# Mutating a minibinder against phosphopantetheine adenylyltransferase

The target is phosphopantetheine adenylyltransferase from Brochothrix.

Target sequence: MSTAVYAGSFDPLTNGHLEIVERASRLFDCVYVVIMVNQAKQTLFSLDERLNHLTQAFANDTSVIVTHSEGLAVDFARTVKADSFVRGIRNTTDYNYEWPIATMNAELAPEIETVFLMARPQHEVISSSIVKEIARYGRSVQQFVPDFVAIDVAQKFGQG

Starting binder: DHADVLRELYGDESEELAEEFGDRRDDSDDDIWDEFFLQLRAVIRSGRRAFARQQVRQFARAFGVIEDEAYWDRLDQ

The predicted pose of the binder on its target:
């Protein structure tokens, strides 16, 4: 049974994340979607809010397991005996960020491969940071995130 | 804190490097930067310090942080 780990903060969950998970679930029998918790970092949504968003988004996909972890993604991946990390790449900038991380993961856990999935053109500009920026200016993010996430984002910025 | 991780690897000579990474960080997803430095610390503490320095140099080069090779040559001594 092939197993992948897709780790991130998901703050907020975006339609780009949804696409990557959907494509990963076609490639792997089991996909762990893992919120990596950094307690020193200020987030838009609490851990529980992000877990709820992910659980709702993937409620109908039995190959997806939503969870959270602290520390290193590589340690989590070893615990669940994952075959691969999955990462989304929107552009060459993303690759520049991801390459040294993949190289360090390979040094720490050479049995776990990193698989990059290139975003489709309609999702190349979507990031959690861009979503937060748009919302900060009072603009709707409905086209970039699930509807239930868009409602919660608007509420965080006092627009609801 | 990425400055603390760089100090762990390079000592007091890391101060300019930490400032340059801080200045460039605004152009990236915070998750990637947090993940890079978290893993870097694990690599340092596993005793793979030369490998860790290689990753810092590669990460810096990829994002245009301190392109002066003489700087890196001195720092990696």
């Amino acid at each position: 049974m092939s197993t992948a780990v897709y780790a991130g903060s998901f703050d907020p969950l975006t339609n780009g994340h949804l696409e990557i998970v959907e494509r990963a679930s076609r490639l792997f029998d089991c996909v762990y979607v893992v919120i990596m918790v950094n307690q020193a970092k200020q987030t838009l949504f609490s851990l529980d809010e992000r877990l709820n968003h992910l659980t709702q988004a993937f409620a109908n996909d039995t190959s997806v397991i939503v969870t959270h972890s602290e520390g290193l993604a590589v340690d989590f991946a070893r615990t669940v005996k994952a075959d691969s990390f999955v990462r989304g790449i929107r552009n060459t900038t993303d690759y520049n960020y991801e390459w040294p991380i993949a190289t360090m993961n390979a040094e720490l856990a050479p049995e776990i491969e990193t698989v990059f999935l290139m975003a489709r053109p309609q999702h190349e500009v979507i990031s959690s940071s861009i979503v937060k920026e748009i919302a900060r200016y009072g603009r709707s993010v409905q086209q970039f995130v699930p509807d239930f996430v868009a409602i919660d984002v608007a509420q965080k910025f006092g627009q609801g | 804190d990425h400055a603390d991780v760089l100090r762990e690897l390079y000592g007091d000579e890391s101060e300019e490097l930490a400032e340059e990474f801080g200045d460039r960080r605004d152009d990236s997803d915070d998750d990637i930067w947090d993940e890079f430095f978290l893993q870097l610390r694990a690599v340092i503490r596993s005793g793979r310090r030369a490998f860790a320095r290689q990753q810092v140099r590669q990460f810096a080069r990829a994002f245009g942080v301190i392109e002066d090779e003489a700087y890196w040559d001195r720092l990696d001594q």

All structures and binding changes here come from computational predictions of each variant's interface, not from measurement.

## Step 1: Asp34Gln

Asp34Gln, in binder helix 3, is predicted to be neutral. Aspartate forms a hydrogen bond with target Asn38 and a salt bridge with target Lys41, whereas uncharged glutamine simply rests against Asn38. Those polar links therefore seem dispensable. The template, meaning the best design so far, remains the starting binder.

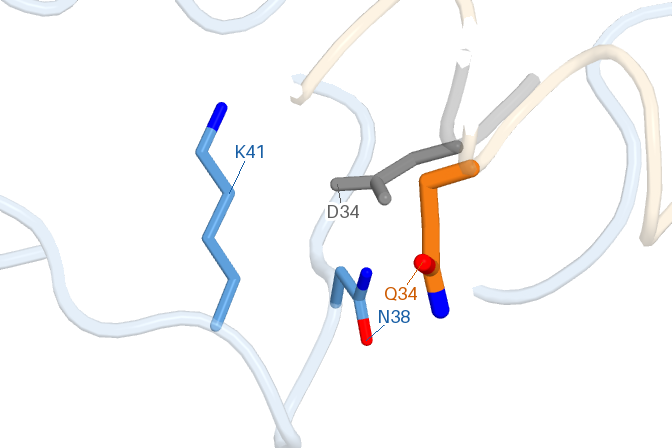
Asp34Gln, with the old side chain in gray, the new one in orange, and target Asn38 and Lys41 in blue. Throughout, dashed lines are the polar contacts of just the one model drawn; some don't hold up in repeat predictions, and the text doesn't count them.

## Step 2: Gln39Asn

With Gln39Asn in helix 3, the design ranks far higher and becomes the template. Both amides lie against target Met104 and hydrogen-bond to target Asn105; elsewhere, binder Asp30 gains contact with target Lys41. Asparagine is one methylene shorter and may fit the space with less strain, although such similar contacts do not explain so large a gain.

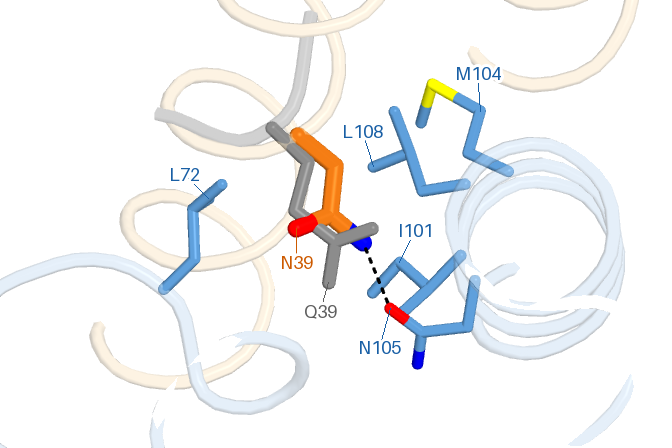
Gln39Asn among target Leu72, Ile101, Met104, Asn105 and Leu108.

## Step 3: Gln58Met/Ala62Ser

The helix 4 pair Gln58Met/Ala62Ser is predicted to be harmful and is dropped. Methionine settles against target Trp99, which glutamine only grazes. Serine keeps alanine's contact with target Asn96 and adds a hydrogen bond to its backbone, but loses target Tyr97. Binder Asp30 and Asp31 also lose packing against target Lys41 and Ser9, respectively. These losses may outweigh the gains, but neither mutation can be blamed alone.

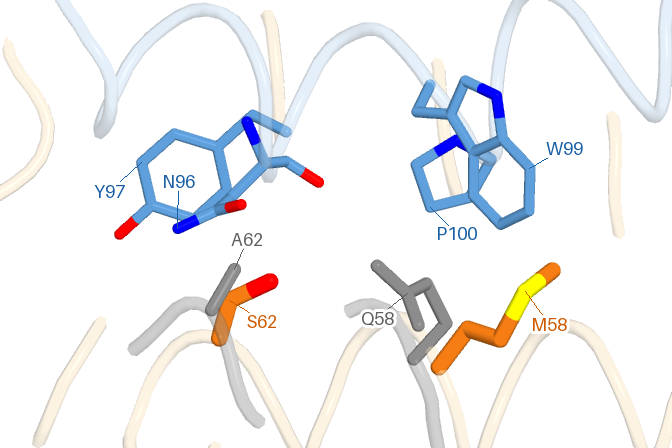
Gln58Met/Ala62Ser beside target Asn96, Tyr97, Trp99 and Pro100.

## Step 4: Arg48Asn/Phe63Leu

Arg48Asn/Phe63Leu is predicted to be beneficial, and both mutations enter the template. At binder loop position 48, a hydrogen bond to target Glu107 replaces a salt bridge and packing with that residue. In helix 4, leucine meets target Tyr97 as phenylalanine does, while binder Gln58 gains firmer contact with target Trp99. This step alone cannot divide the credit.

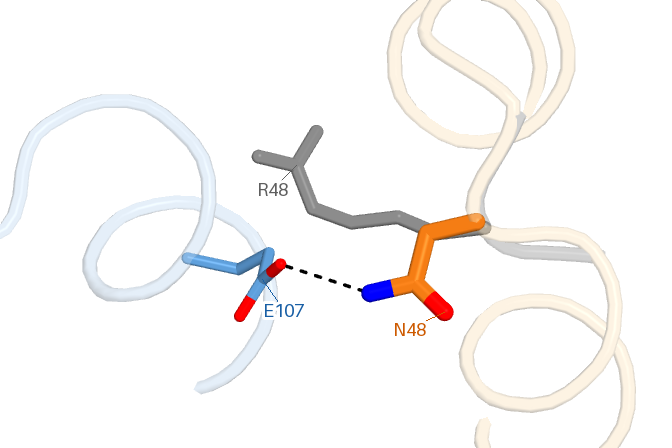
Arg48Asn next to target Glu107.

## Step 5: Glu35Trp/Leu38Trp

Glu35Trp/Leu38Trp, in helix 3, ranks lower and is discarded. Binder Trp35 retains contact with target Ile101 and spreads over Ala7, Ala73, Phe85 and Arg87, but cannot form glutamate's salt bridge with Arg87. Binder Trp38 reaches target Met36, Asn38 and Leu72, where leucine only skims Gly71 and Leu72. Binder Ala42 loses its own contact with Leu72. Crowding or the missing charge may cost more than the extra packing returns.

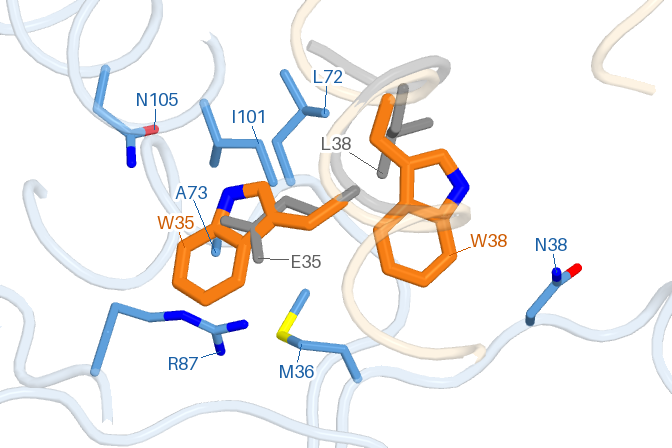
Glu35Trp/Leu38Trp with target Met36, Asn38, Leu72, Ala73, Arg87, Ile101 and Asn105.

## Step 6: Val56Phe

Val56Phe, in helix 4, is predicted to be deleterious, so valine stays. Neither side chain touches the target consistently, yet binder Gln58 loses contact with target Pro100. The effect is probably indirect, perhaps because the large ring disturbs the way the binder's helices fit together.

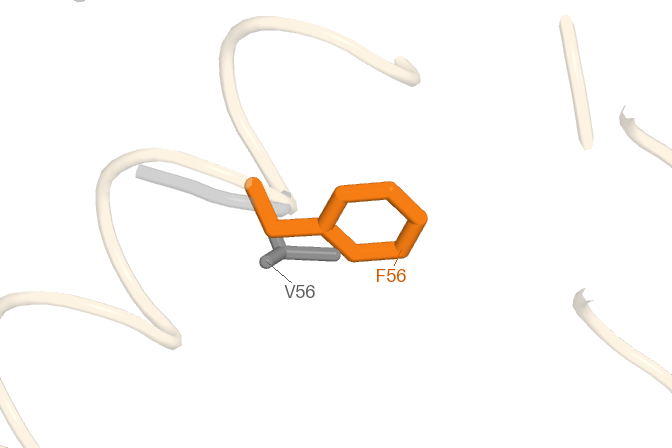
Val56Phe, with no target residue near enough to be drawn.

## Step 7: Ala42Val

The helix 3 mutation Ala42Val is predicted to be harmless, but is not adopted. Either residue sits against target Leu72 and Leu108. This hydrophobic patch appears to accept a somewhat larger side chain without rewarding it.

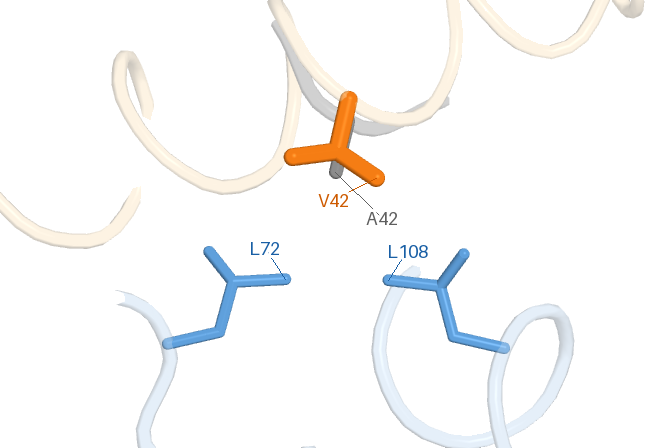
Ala42Val beside target Leu72 and Leu108.

## Step 8: Gln55Leu

Gln55Leu, in helix 4, ranks level with the template, which is retained. Leucine keeps glutamine's contacts with target Pro100, Thr103 and Met104 and adds Trp99, while binder Trp33 meets target Tyr97. However, binder Asp30 parts from target Lys41, and binder Asp31 loses its packing and backbone hydrogen bond with target Ser9. The gains and losses may cancel.

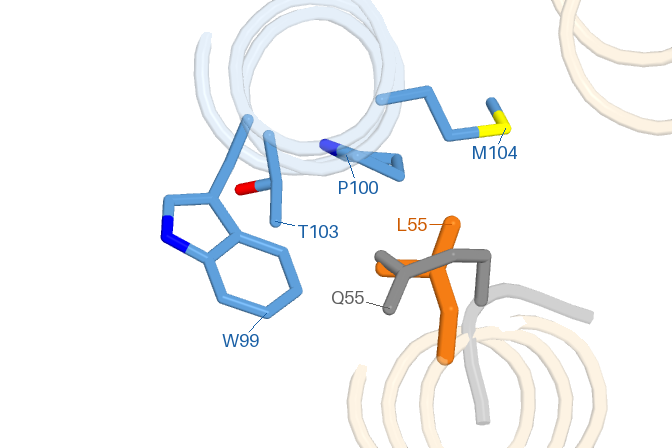
Gln55Leu with target Trp99, Pro100, Thr103 and Met104.

## Step 9: Leu38Arg/Gln55Met

Together, Leu38Arg/Gln55Met are predicted to be neutral, and neither is kept. In helix 3, arginine replaces a marginally engaged leucine, lying along target Met36 and Leu72 and hydrogen-bonding to the backbone of target Val37. In helix 4, methionine adds target Trp99 to glutamine's contacts, as leucine does in step 8. A broader interface is not necessarily a better one.

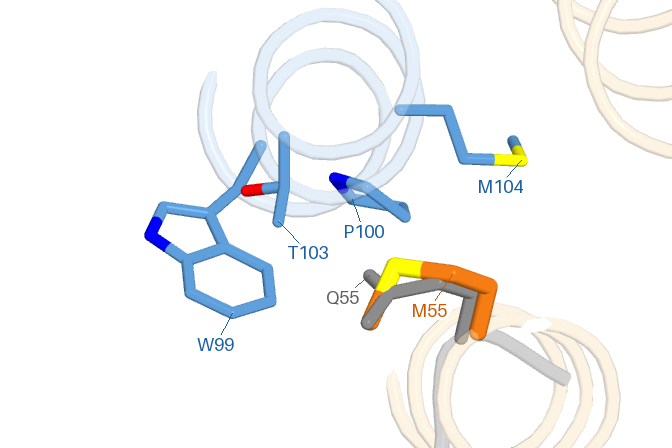
Gln55Met with target Trp99, Pro100, Thr103 and Met104.

## Step 10: Asp30Leu

With Asp30Leu in helix 3, the design ranks lower, and aspartate is retained. Both residues touch target Lys41, but in the variant binder Phe59 loses contact with target Tyr97. A bulky hydrophobic group may be a poor neighbor for the charged lysine, whose tip favors water or polar partners.

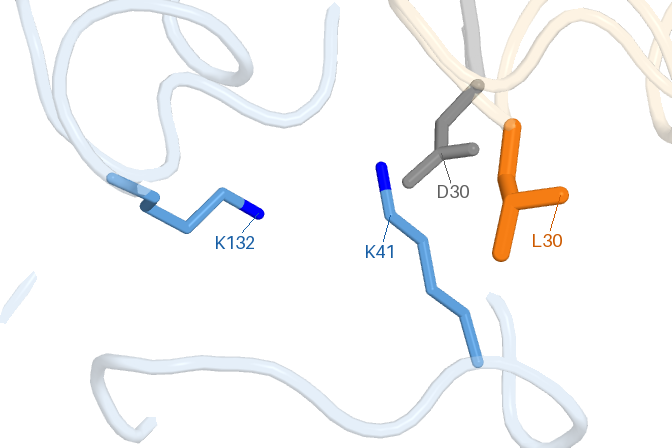
Asp30Leu near target Lys41 and Lys132.

## Step 11: Leu63Phe

Leu63Phe, which restores the original helix 4 residue, is predicted to be harmful, so leucine remains. Both side chains lean on target Tyr97, and the contacts do not explain the difference; the smaller leucine may simply fit the ring better. By isolating one half of step 4, this reversal shows that Leu63 contributes, while leaving the value of binder Asn48 unsettled.

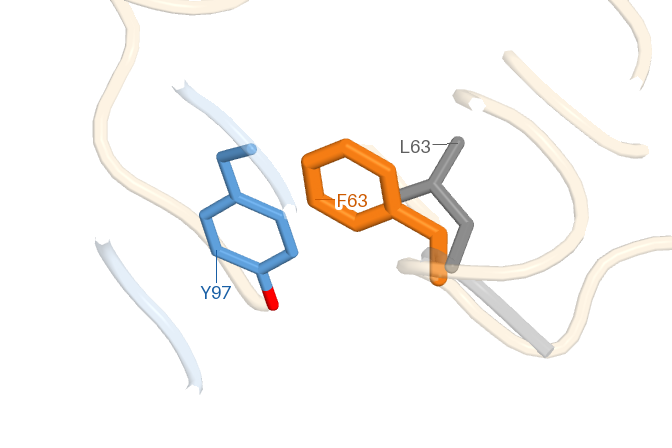
Leu63Phe next to target Tyr97.

## Step 12: Ser28Val

Ser28Val, in the loop before helix 3, is predicted to be helpful and joins the template. Both residues contact target Tyr97, but valine offers the aromatic ring a more hydrophobic surface. Neighboring binder Asp29 also gains a salt bridge with target Arg90, while approaching the like-charged target Asp94. The benefit could come from better packing, a repositioned loop, or both.

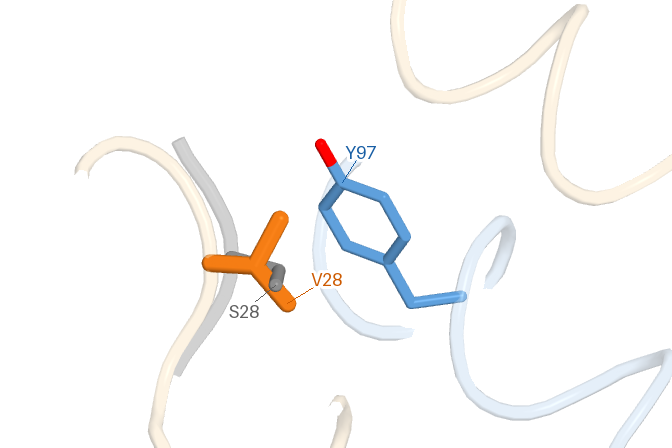
Ser28Val next to target Tyr97.

## Step 13: Phe36Trp/Gln58Arg

Phe36Trp/Gln58Arg ranks lower and is set aside. In helix 3, tryptophan covers the same target residues as phenylalanine: Pro100, Ile101 and Met104. In helix 4, arginine keeps target Trp99 but loses Pro100, from which binder Gln55 also separates. Binder Asn39 loses a hydrogen bond to the backbone of target Ile101, although binder Asp29 escapes the like charge of target Asp94. The larger ring may wedge the surfaces apart, but arginine could equally be responsible.

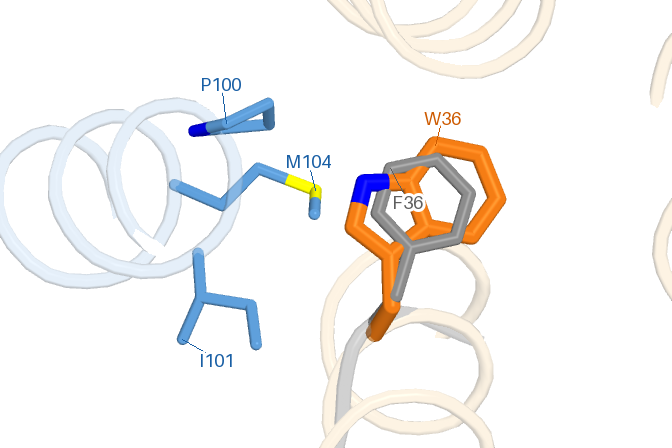
Phe36Trp with target Pro100, Ile101 and Met104.

## Step 14: Gln58Thr

In helix 4, Gln58Thr is predicted to be neutral and leaves the template unchanged. Glutamine spans target Trp99 and Pro100, whereas the shorter threonine reaches only Pro100. Contact with Trp99 from this position thus appears optional.

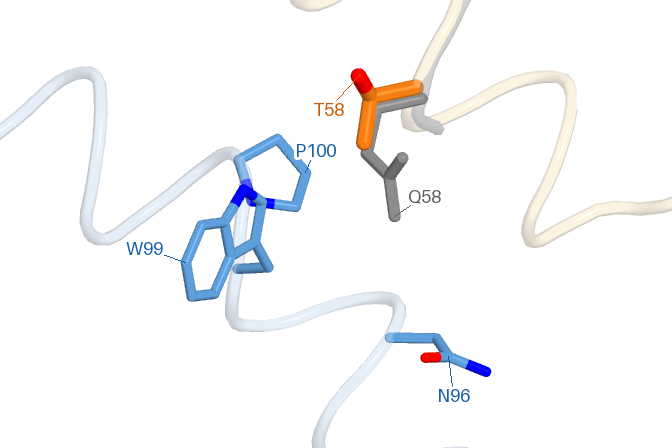
Gln58Thr near target Asn96, Trp99 and Pro100.

## Step 15: Glu35Asp

Glu35Asp, in helix 3, ranks about the same and is not carried forward. The shorter acid preserves both the salt bridge with target Arg87 and the contact with target Ile101. With the charge in place, exact length seems to matter little.

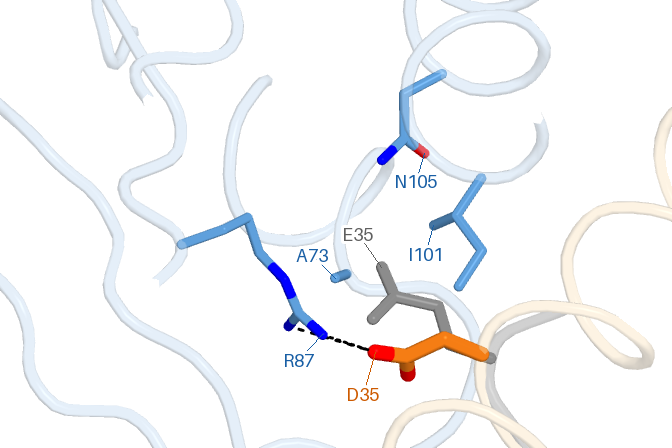
Glu35Asp among target Ala73, Arg87, Ile101 and Asn105.

## Step 16: Asp30Ala/Asp31Tyr

The helix 3 pair Asp30Ala/Asp31Tyr is predicted to be harmless, though the template keeps both aspartates. Alanine still touches target Lys41, without the salt bridge. Tyrosine gives up the hydrogen bonds to target Ser9, stays beside Gly8, and reaches target Ala7, Met36 and Arg87.

Nearby, binder Asp29 leaves target Arg90 and Asp94, binder Asp34 switches from target Lys41 to Asn38, and binder Ile32 meets target Glu98. The new contacts may compensate for the lost polar links.

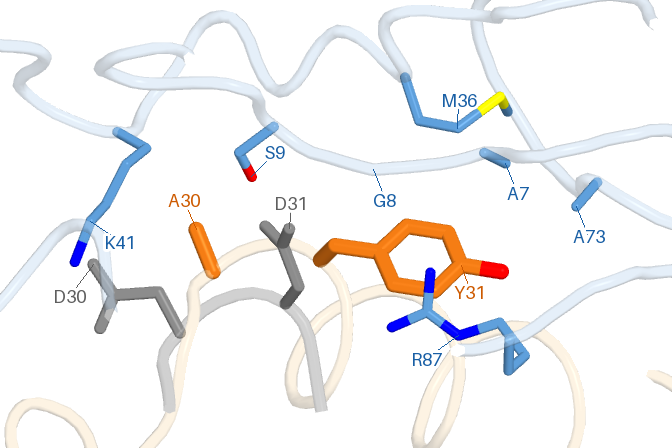
Asp30Ala/Asp31Tyr with target Ala7, Gly8, Ser9, Met36, Lys41, Ala73 and Arg87.

## Step 17: Asp30Ser

Asp30Ser, in helix 3, leaves the ranking essentially unchanged and is not adopted. A hydrogen bond to target Lys41 replaces the salt bridge and packing. Binder Ile32 gains contact with target Glu98, and binder Asp29 moves away from target Asp94. Alongside steps 10 and 16, this suggests that position 30 can do without a charge but dislikes hydrophobic bulk.

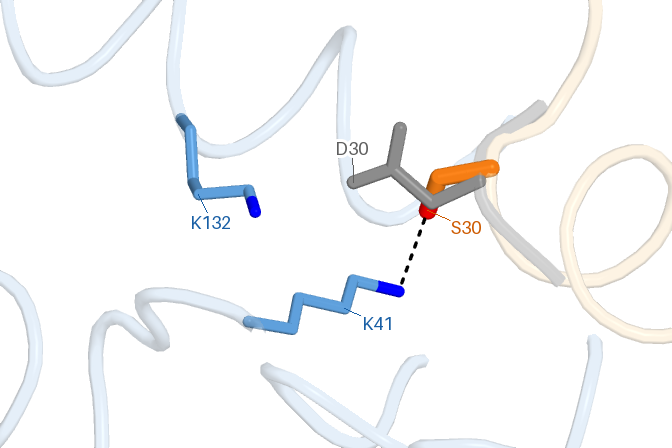
Asp30Ser near target Lys41 and Lys132.

## Step 18: Phe59Thr

Phe59Thr, in helix 4, is predicted to be neutral, and phenylalanine stays. Threonine touches target Pro100 instead of Tyr97, while binder Gln55 and Gln58 lose Pro100. Binder Trp33 and Phe36 take up contact with Tyr97, possibly covering for the missing ring. Binder Ile32 also meets target Asp94 as binder Asp29 withdraws from it.

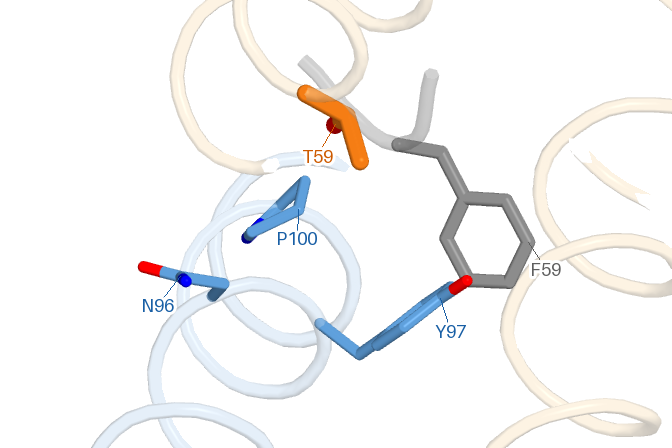
Phe59Thr beside target Asn96, Tyr97 and Pro100.

## The final design

The best design is the template from step 12. It carries Ser28Val/Gln39Asn/Arg48Asn/Phe63Leu, ranks far higher than the starting binder, and has a confidently predicted interface.

Final binder: DHADVLRELYGDESEELAEEFGDRRDDVDDDIWDEFFLNLRAVIRSGNRAFARQQVRQFARALGVIEDEAYWDRLDQ

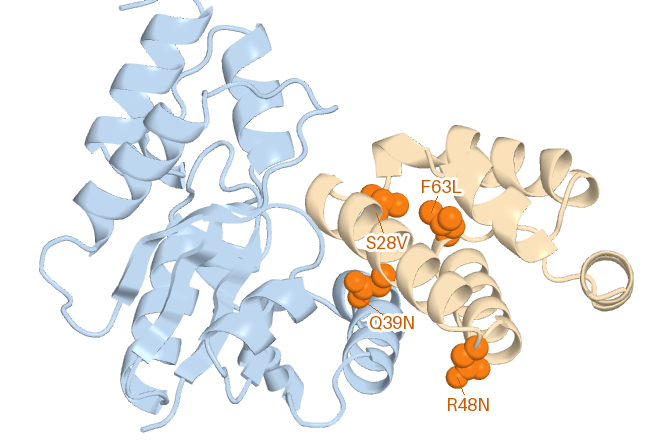
The final complex, with the target in pale blue, the binder in pale orange, and side chains that differ from the start as orange spheres.

## What this target wants from a binder

The predictions favor a largely hydrophobic face against the target helix bearing Tyr97, Pro100, Ile101, Met104 and Leu108. Binder Ile32, Phe36, Leu40, Ala42, Val43 and Phe51 supply much of it, although their importance is inferred mainly from contacts. Within this face, position 39 strongly favors asparagine over glutamine, with modelled hydrogen bonds to target Asn105 and the Ile101 backbone. Beside target Tyr97, medium-sized aliphatic residues are favored at binder positions 28 and 63: valine over serine, and leucine over phenylalanine.

The surrounding polar contacts look more forgiving. Either acid at binder position 35 serves target Arg87, and either aspartate or serine at position 30 serves target Lys41. Binder Asn48 hydrogen-bonds to target Glu107, though its separate value is unknown. Binder positions 34, 42, 55, 58 and 59 each accept a substitution without predicted gain.

The predictions argue against hydrophobic bulk at binder position 30 and phenylalanine at 56. Paired mutations also suggest caution with tryptophan at 35, 36 and 38, methionine or arginine at 58, and serine at 62. Overall, they favor side chains that fit the available space over those that merely touch more of the target.